Editing a minibinder against a Nitrospirota G-D-S-L lipolytic enzyme

The target is a G-D-S-L lipolytic enzyme from Nitrospirota.

Target sequence: MKLLFIGDSLIEFYDWQQRFTGNEVFNYGIAGETVEGLYARLQAVINKAANPDFVFIMTGINNVAMGDRDFIRTYRKIIAQIKAISPSSKIFVHSLLPVLFPFITNDEIRGINDELKDMAAKENVFYSDVHAVFLDSSGSPRASFLLDDGVHLSDEGYRAWSTEIEKYLLRKE

Starting binder: SRRERMRQRALGIVQVFIRRTDARARARAGAGLDDALTQTLREFVEFLKETRRALENDELTDAEIKNSVL

Computed backbone of the complex, before any changes:
């Protein structure tokens, strides 16, 4: 299957092709990218993947870090454009992950994730709540899933995220 | 070299973050919103300036350069 990954450093910094060797993988993550940055290049990205079977998206943390909470309408434009160019693609909106980072609160992350879930439902696309996988039984971030910077992922964190993605690839349609 | 390209890429991204975050903090303050979010944005700008200095002075490991941006 063709798997398209788009987003920021969390997407860019993992070898998704090695993880999903039986598939053709397109990793188009860009470190530092905002939701608007992704939208601006989106047509070129989708054309290069040429009708991907799956589109996995995680984006928005850079907007939050810079104090910008006004990006959901642009995210909806991203979804609309994927549907227009590649109508058979299954689109997965990922929740933003919890952080141990002093400049972003997890309350902010949860608030954004509520909006992303609502958006995904309204756009009739899939919502992947990977955020919940990154919480321990007390509802705190699993520190072993994060590097010392409190935002980038350890090998264990990527293993947990990619295991969730694998469940979608194994579903019968 | 690959390291030098990574360092210059990270510097470019950090400089954009400083500019945009500082502009947002100033806009909030100018609108009379000198609140907790405005102060958090100011503190993040100072953190980013420290990161920029470390990148400029080549004080970071390859892993730290890579992970200096989101």
């Amino acid at each position: 299957m063709k798997l398209l990954f788009i987003g920021d450093s969390l997407i860019e910094f993992y070898d998704w092709q090695q993880r999903f060797t039986g598939n053709e993988v397109f990793n188009y993550g860009i470190a530092g990218e905002t939701v608007e940055g992704l939208y601006a290049r989106l047509q070129a990205v989708i054309n290069k993947a040429a009708n991907p079977d799956f589109v996995f998206i995680m984006t928005g943390i850079n907007n939050v870090a810079m104090g910008d909470r006004d990006f959901i309408r642009t995210y909806r434009k991203i979804i609309a454009q994927i549907k227009a160019i590649s109508p058979s693609s299954k689109i997965f909106v990922h929740s933003l992950l919890p952080v141990l980072f002093p400049f972003i609160t997890n309350d902010e992350i949860r608030g954004i994730n509520d909006e992303l879930k609502d958006m995904a439902a309204k756009e009739n696309v899939f919502y992947s709540d990977v955020h919940a996988v990154f919480l321990d039984s007390s509802g705190s971030p699993r520190a072993s899933f994060l590097l010392d910077d409190g935002v980038h992922l350890s090998d264990e964190g990527y293993r947990a995220w990619s295991t969730e993605i694998e469940k979608y690839l194994l579903r019968k349609e | 070299s690959r390291r030098e390209r990574m360092r210059q890429r990270a510097l470019g991204i950090v400089q954009v973050f400083i500019r945009r975050t500082d502009a947002r903090a100033r806009a909030r303050a100018g609108a009379g919103l000198d609140d907790a979010l405005t102060q958090t944005l100011r503190e993040f700008v100072e953190f980013l300036k420290e990161t920029r200095r470390a990148l400029e002075n080549d004080e970071l490991t390859d892993a730290e350069i890579k992970n200096s941006v989101l």

All structures and binding changes here are computed predictions, not measurements.

1. L41V shortens a side chain on the binder's second helix that rests against target Gly67. The mutant is predicted to stick better than the starting binder and becomes the parent sequence, on which further edits are made. Val41 leans on target Met66 instead, and binder Arg24 gains a salt bridge to target Asp68, which may account for the gain.

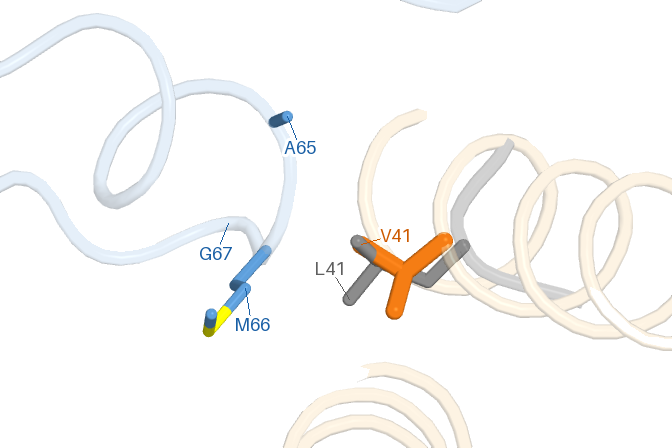
L41V beside target Ala65, Met66 and Gly67, with the old side chain gray, the new one orange and target residues blue. Here and below, any dashes link polar atoms that lie close in one sampled model; the text counts only contacts that most of the models share.

2. N67D puts a charge on the binder's third helix, where Asn67 lies against target His152. In the prediction it badly underperforms the parent sequence and is dropped. The mutant cannot be placed reliably, so repulsion from nearby target Asp149 is only a guess.

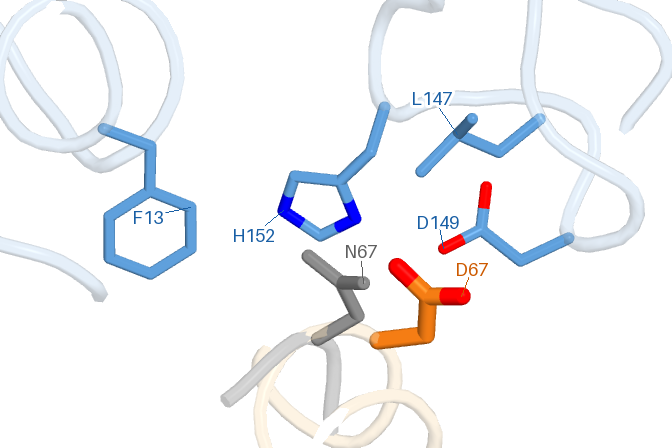
N67D overlaid on the parent's pose, near target Phe13, Leu147, Asp149 and His152.

3. T40Y enlarges a second-helix threonine that touches target Phe103. Versus the parent sequence, it is modelled to bind far worse and is discarded. Tyr40 nonetheless contacts target Phe103 and Ile104 and hydrogen-bonds to the target backbone at Ala65 and Phe103. Binder Leu70 loses target Ile61, so accommodating the ring may disturb the fit elsewhere.

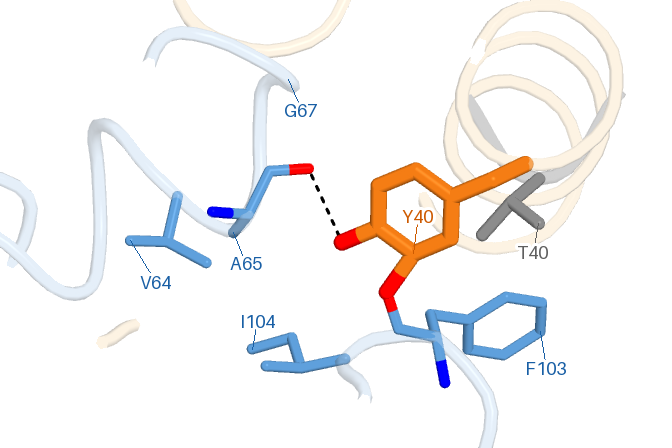
T40Y among target Ala65, Phe103 and Ile104.

4. V41Y and V69L change binder Val41, against target Met66, and Val69 in the binder's tail, whose backbone hydrogen-bonds to target His152. The computation flags a large affinity loss, and neither is kept. No dependable complex emerges. Tyrosine may crowd the surface around target Met66, but either edit could be responsible.

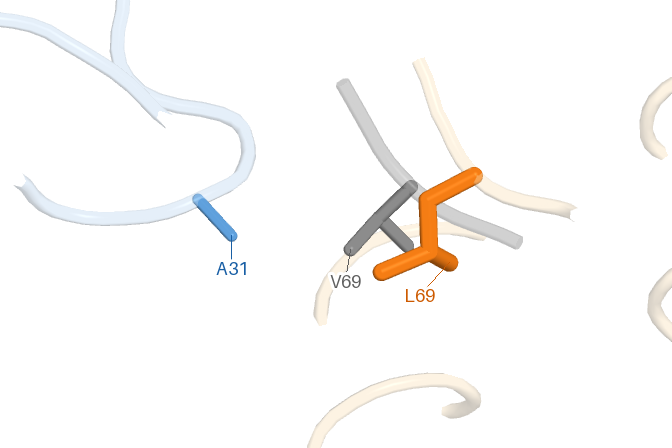
V69L overlaid on the parent's pose, with target Ala31.

5. T51I alters a second-helix residue with no stable target contact. The short version: much worse predicted binding, and the parent sequence stays. Ile51 also lacks a stable partner, while binder Ile13 and Phe17 lose target Ala31 and Gly32, respectively. This suggests an indirect effect, perhaps on how the helices sit together.

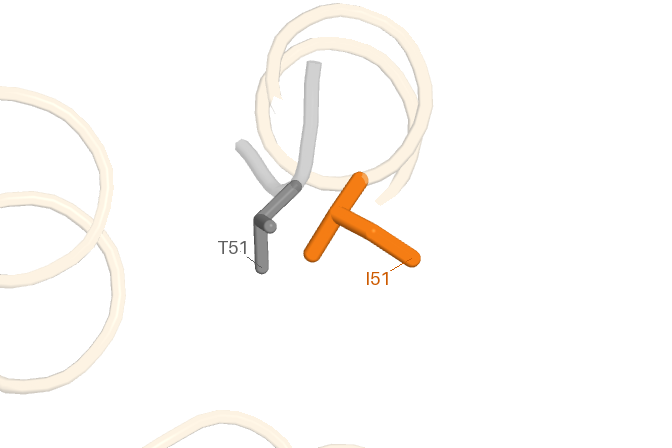
T51I, with no target residue near enough to draw.

6. F44L replaces a second-helix ring nestled against target Ala65, Phe101 and Phe103. The binder bearing it is expected to stick far worse than the parent sequence, so Phe44 stays. The mutant's placement is uncertain, but leucine plausibly lacks the broad face needed to cover two aromatic neighbours.

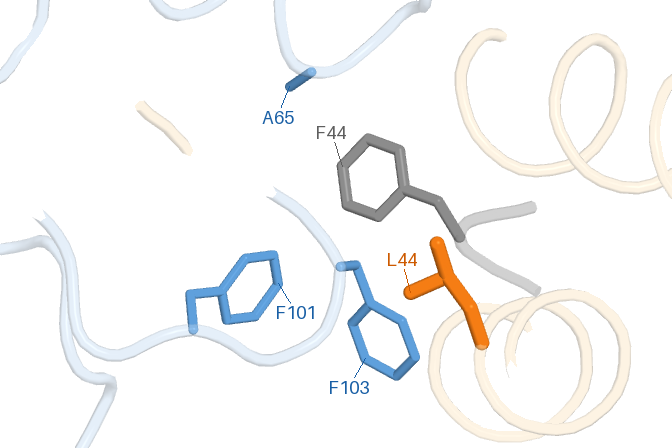
F44L beside target Ala65, Phe101 and Phe103.

7. E43A and L70I come together. Binder Glu43 touches target Phe103, while the terminal Leu70 hydrogen-bonds through its backbone to target Ser9 and Asn62 and contacts target Ile61, Asn62, Val151 and His152. The pair is computed to outperform the parent sequence and is carried forward. Ala43 still touches Phe103; Ile70 keeps the Ser9 bonds and lies against target Asn62, Phe101 and Val151. Removing a charge beside a ring could help, as could reaching Phe101, but the contributions cannot be separated.

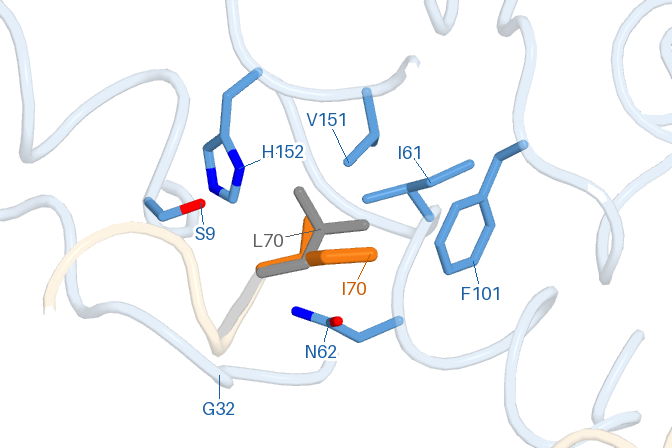
L70I among target Ser9, Ile61, Asn62, Phe101, Val151 and His152.

8. L37R and V41L both lie on the second helix, where Leu37 grazes target Gly67, Arg69 and Glu108, and Val41 now only brushes target Met66 and Gly67. Versus the parent sequence, this mutant is predicted to bind better, and it takes over. Arg37 hydrogen-bonds to the Gly67 backbone and lies against Arg69 despite their like charges. Leu41 contacts Met66 and Gly67, while binder Ile13 loses target Ala31. A firmer hold around Gly67 may explain the gain. Since valine beat leucine earlier, the preference at 41 may depend on context, or Arg37 may outweigh a cost there.

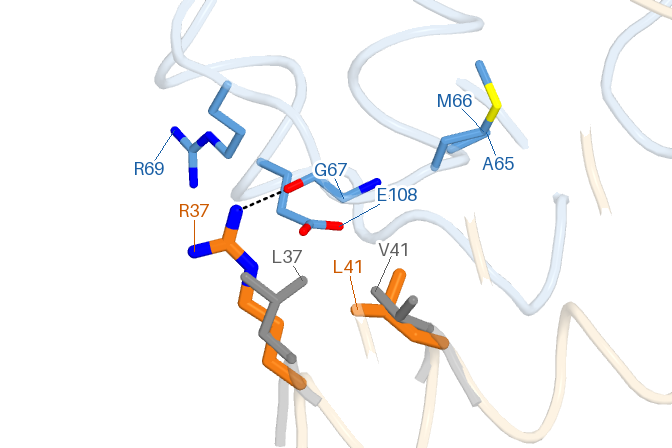
L37R and V41L near target Met66, Gly67, Arg69 and Glu108.

9. R9F replaces a first-helix arginine that forms a salt bridge with target Glu12. The prediction flags a large drop in affinity, and the edit is set aside. No trustworthy pose results. Phenylalanine cannot make the bridge, but the trouble may lie more in putting a bulky, greasy ring beside a carboxylate.

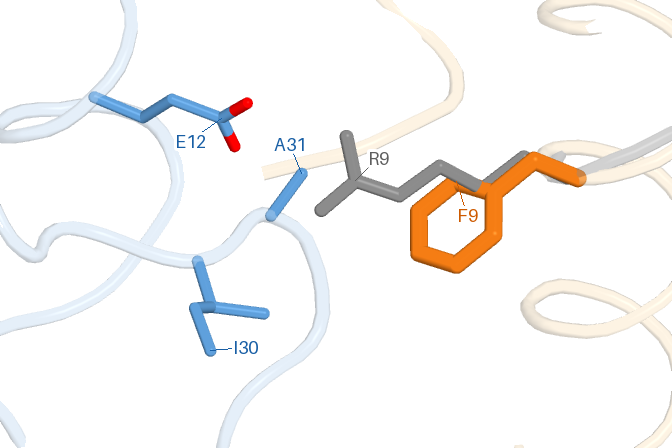
R9F overlaid on the parent's pose, near target Glu12, Ile30 and Ala31.

10. R37Y exchanges the binder arginine that engages target Gly67 and Arg69. In short, binding is expected to be far worse, and Arg37 stays. Tyr37 still touches Arg69 but lacks the hydrogen bond to Gly67, a possible cause. A new salt bridge from binder Arg20 to target Asp68 apparently cannot compensate.

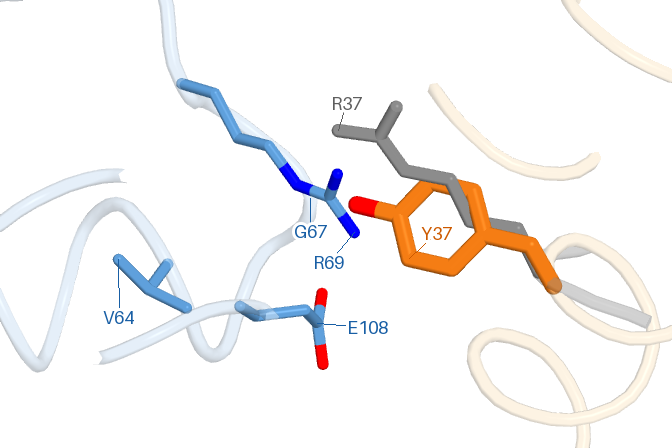
R37Y near target Gly67, Arg69 and Glu108.

11. F17Q puts an amide where a first-helix ring meets target Gly32, Asn62 and Met66. The mutant is modelled to stick about as well as the parent sequence, which is retained. Gln17 keeps Met66 and hydrogen-bonds to Asn62, while binder Arg24 loses its bond to target Gly67 and binder Ile70 loses Asn62. The gains and losses may simply cancel.

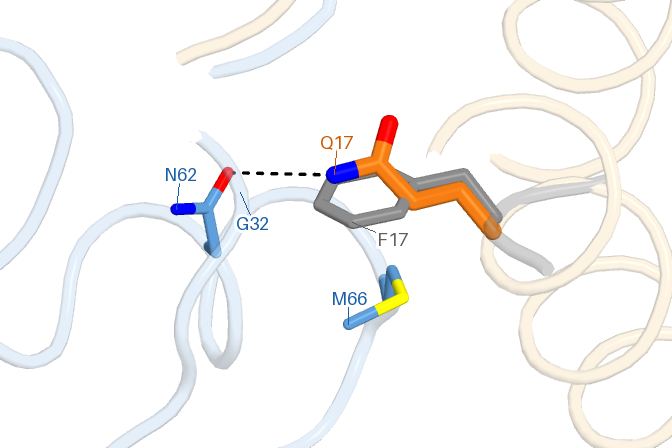
F17Q beside target Gly32, Asn62 and Met66.

12. N67Y and I70L change binder Asn67, which touches and hydrogen-bonds to target His152, and binder Ile70, held by target Ser9, Asn62, Phe101 and Val151. The pair roughly matches the parent sequence in predicted binding and is not adopted. Tyr67 spans target Phe13, Leu147 and His152; Leu70 gives up Phe101 but adds target Leu10, Ile61 and His152. The contacts do not explain why this broader coverage brings no gain.

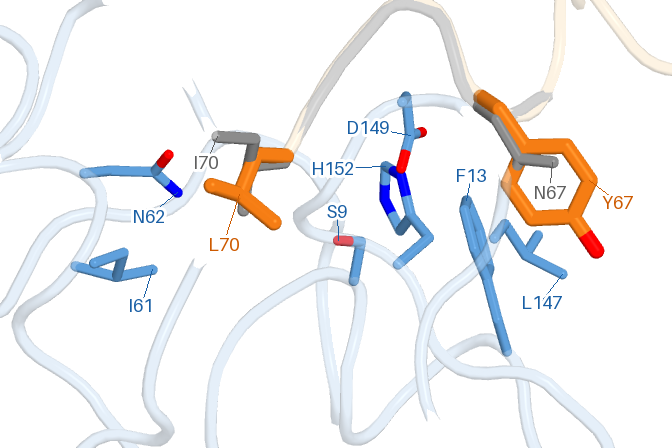
N67Y and I70L among target Ser9, Phe13, Ile61, Asn62, Leu147 and His152.

13. R37D reverses the binder's charge beside target Gly67 and Arg69, and I70N puts an amide by target Asn62, Phe101 and Val151. Versus the parent sequence, the mutant is computed to bind far worse and is dropped. Asp37 has no lasting contact, and Asn70 hydrogen-bonds to target Ser9 and touches target His152. Binder Asn67 and Val69 lose His152 and binder Leu41 loses Gly67, although new contacts appear elsewhere. Losing the arginine's hold, the tail's hydrophobic packing or both could be responsible.

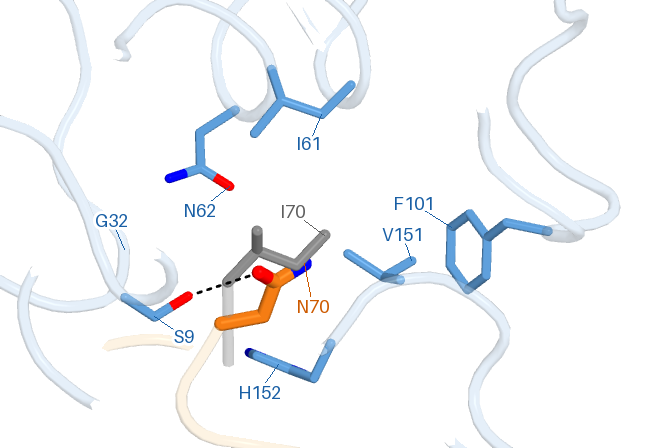
I70N among target Ser9, Asn62, Phe101, Val151 and His152.

14. L33I, at a binder loop position without a stable target partner, accompanies N67Y, at the contact with target His152. The short version: little predicted change, so the parent sequence stands. Ile33 remains unengaged, Tyr67 again covers target Phe13, Leu147 and His152, and binder Arg37 gains a salt bridge to target Glu108. Position 67 seems to have room for a ring without clearly rewarding it.

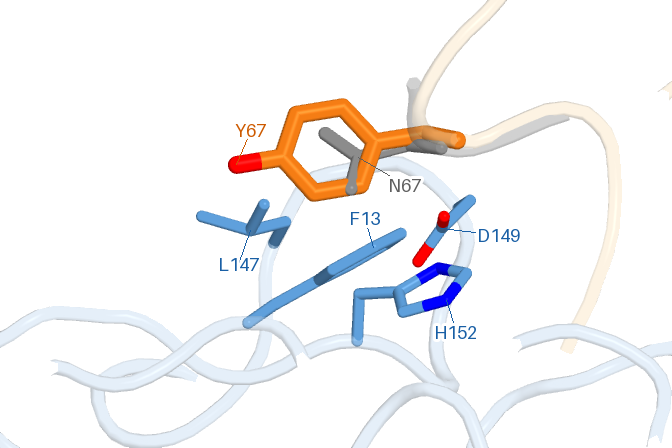
N67Y beside target Phe13, Leu147, Asp149 and His152.

15. R9Q and F17V alter the first helix, where Arg9 pairs with target Glu12 and Phe17 meets target Gly32, Asn62 and Met66. The binder bearing both is predicted to stick about as well as the parent sequence, and neither is kept. Gln9 makes no stable contact and Val17 retains only Met66, suggesting that neither the salt bridge nor the ring is essential.

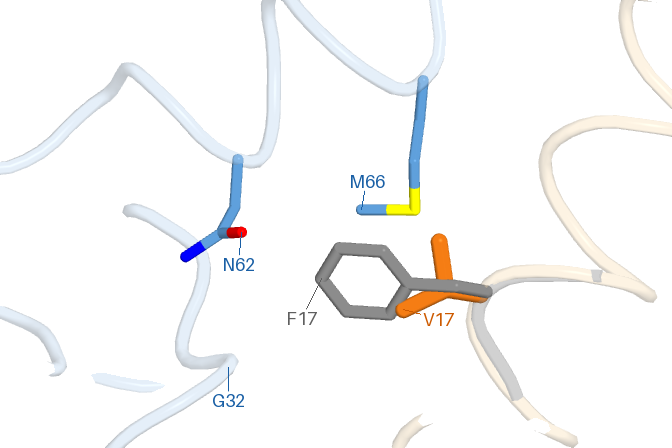
F17V beside target Gly32, Asn62 and Met66.

The best design is mutant 8, which differs from the start by L37R, E43A and L70I, with position 41 back to leucine. Its interface is confidently modelled, and its predicted binding is far better than the starting binder's.

Final binder: SRRERMRQRALGIVQVFIRRTDARARARAGAGLDDARTQTLRAFVEFLKETRRALENDELTDAEIKNSVI

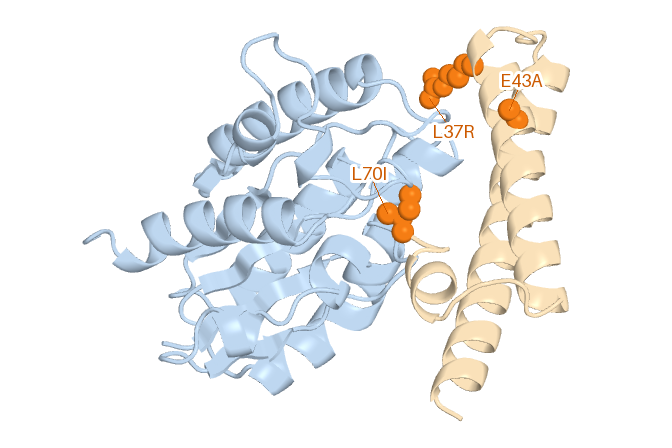
The final complex, with the target pale blue, the binder pale orange and side chains that differ from the start as orange spheres.

The predictions favor a binder anchored by its second helix and tail. On the helix, they favor aromatic Phe44 against target Ala65, Phe101 and Phe103, with compact Thr40 and Ala43 alongside. Binder Arg37 reaches the backbone of target Gly67, and leucine or valine at 41 suits target Met66, depending on context. In the tail, they favor backbone hydrogen bonds to target Ser9 and His152, plus isoleucine or leucine at 70 against target Val151. Binder positions 9, 17 and 67 allow some substitutions.

The single edits to avoid are R9F, R37Y, T40Y, F44L, N67D and, though it lies off the interface, T51I. V41Y with V69L, and R37D with I70N, are disfavored as pairs. Extra contacts alone are a poor guide: tyrosine covers more of the target at both 40 and 67 without improving predicted binding in any mutant carrying it.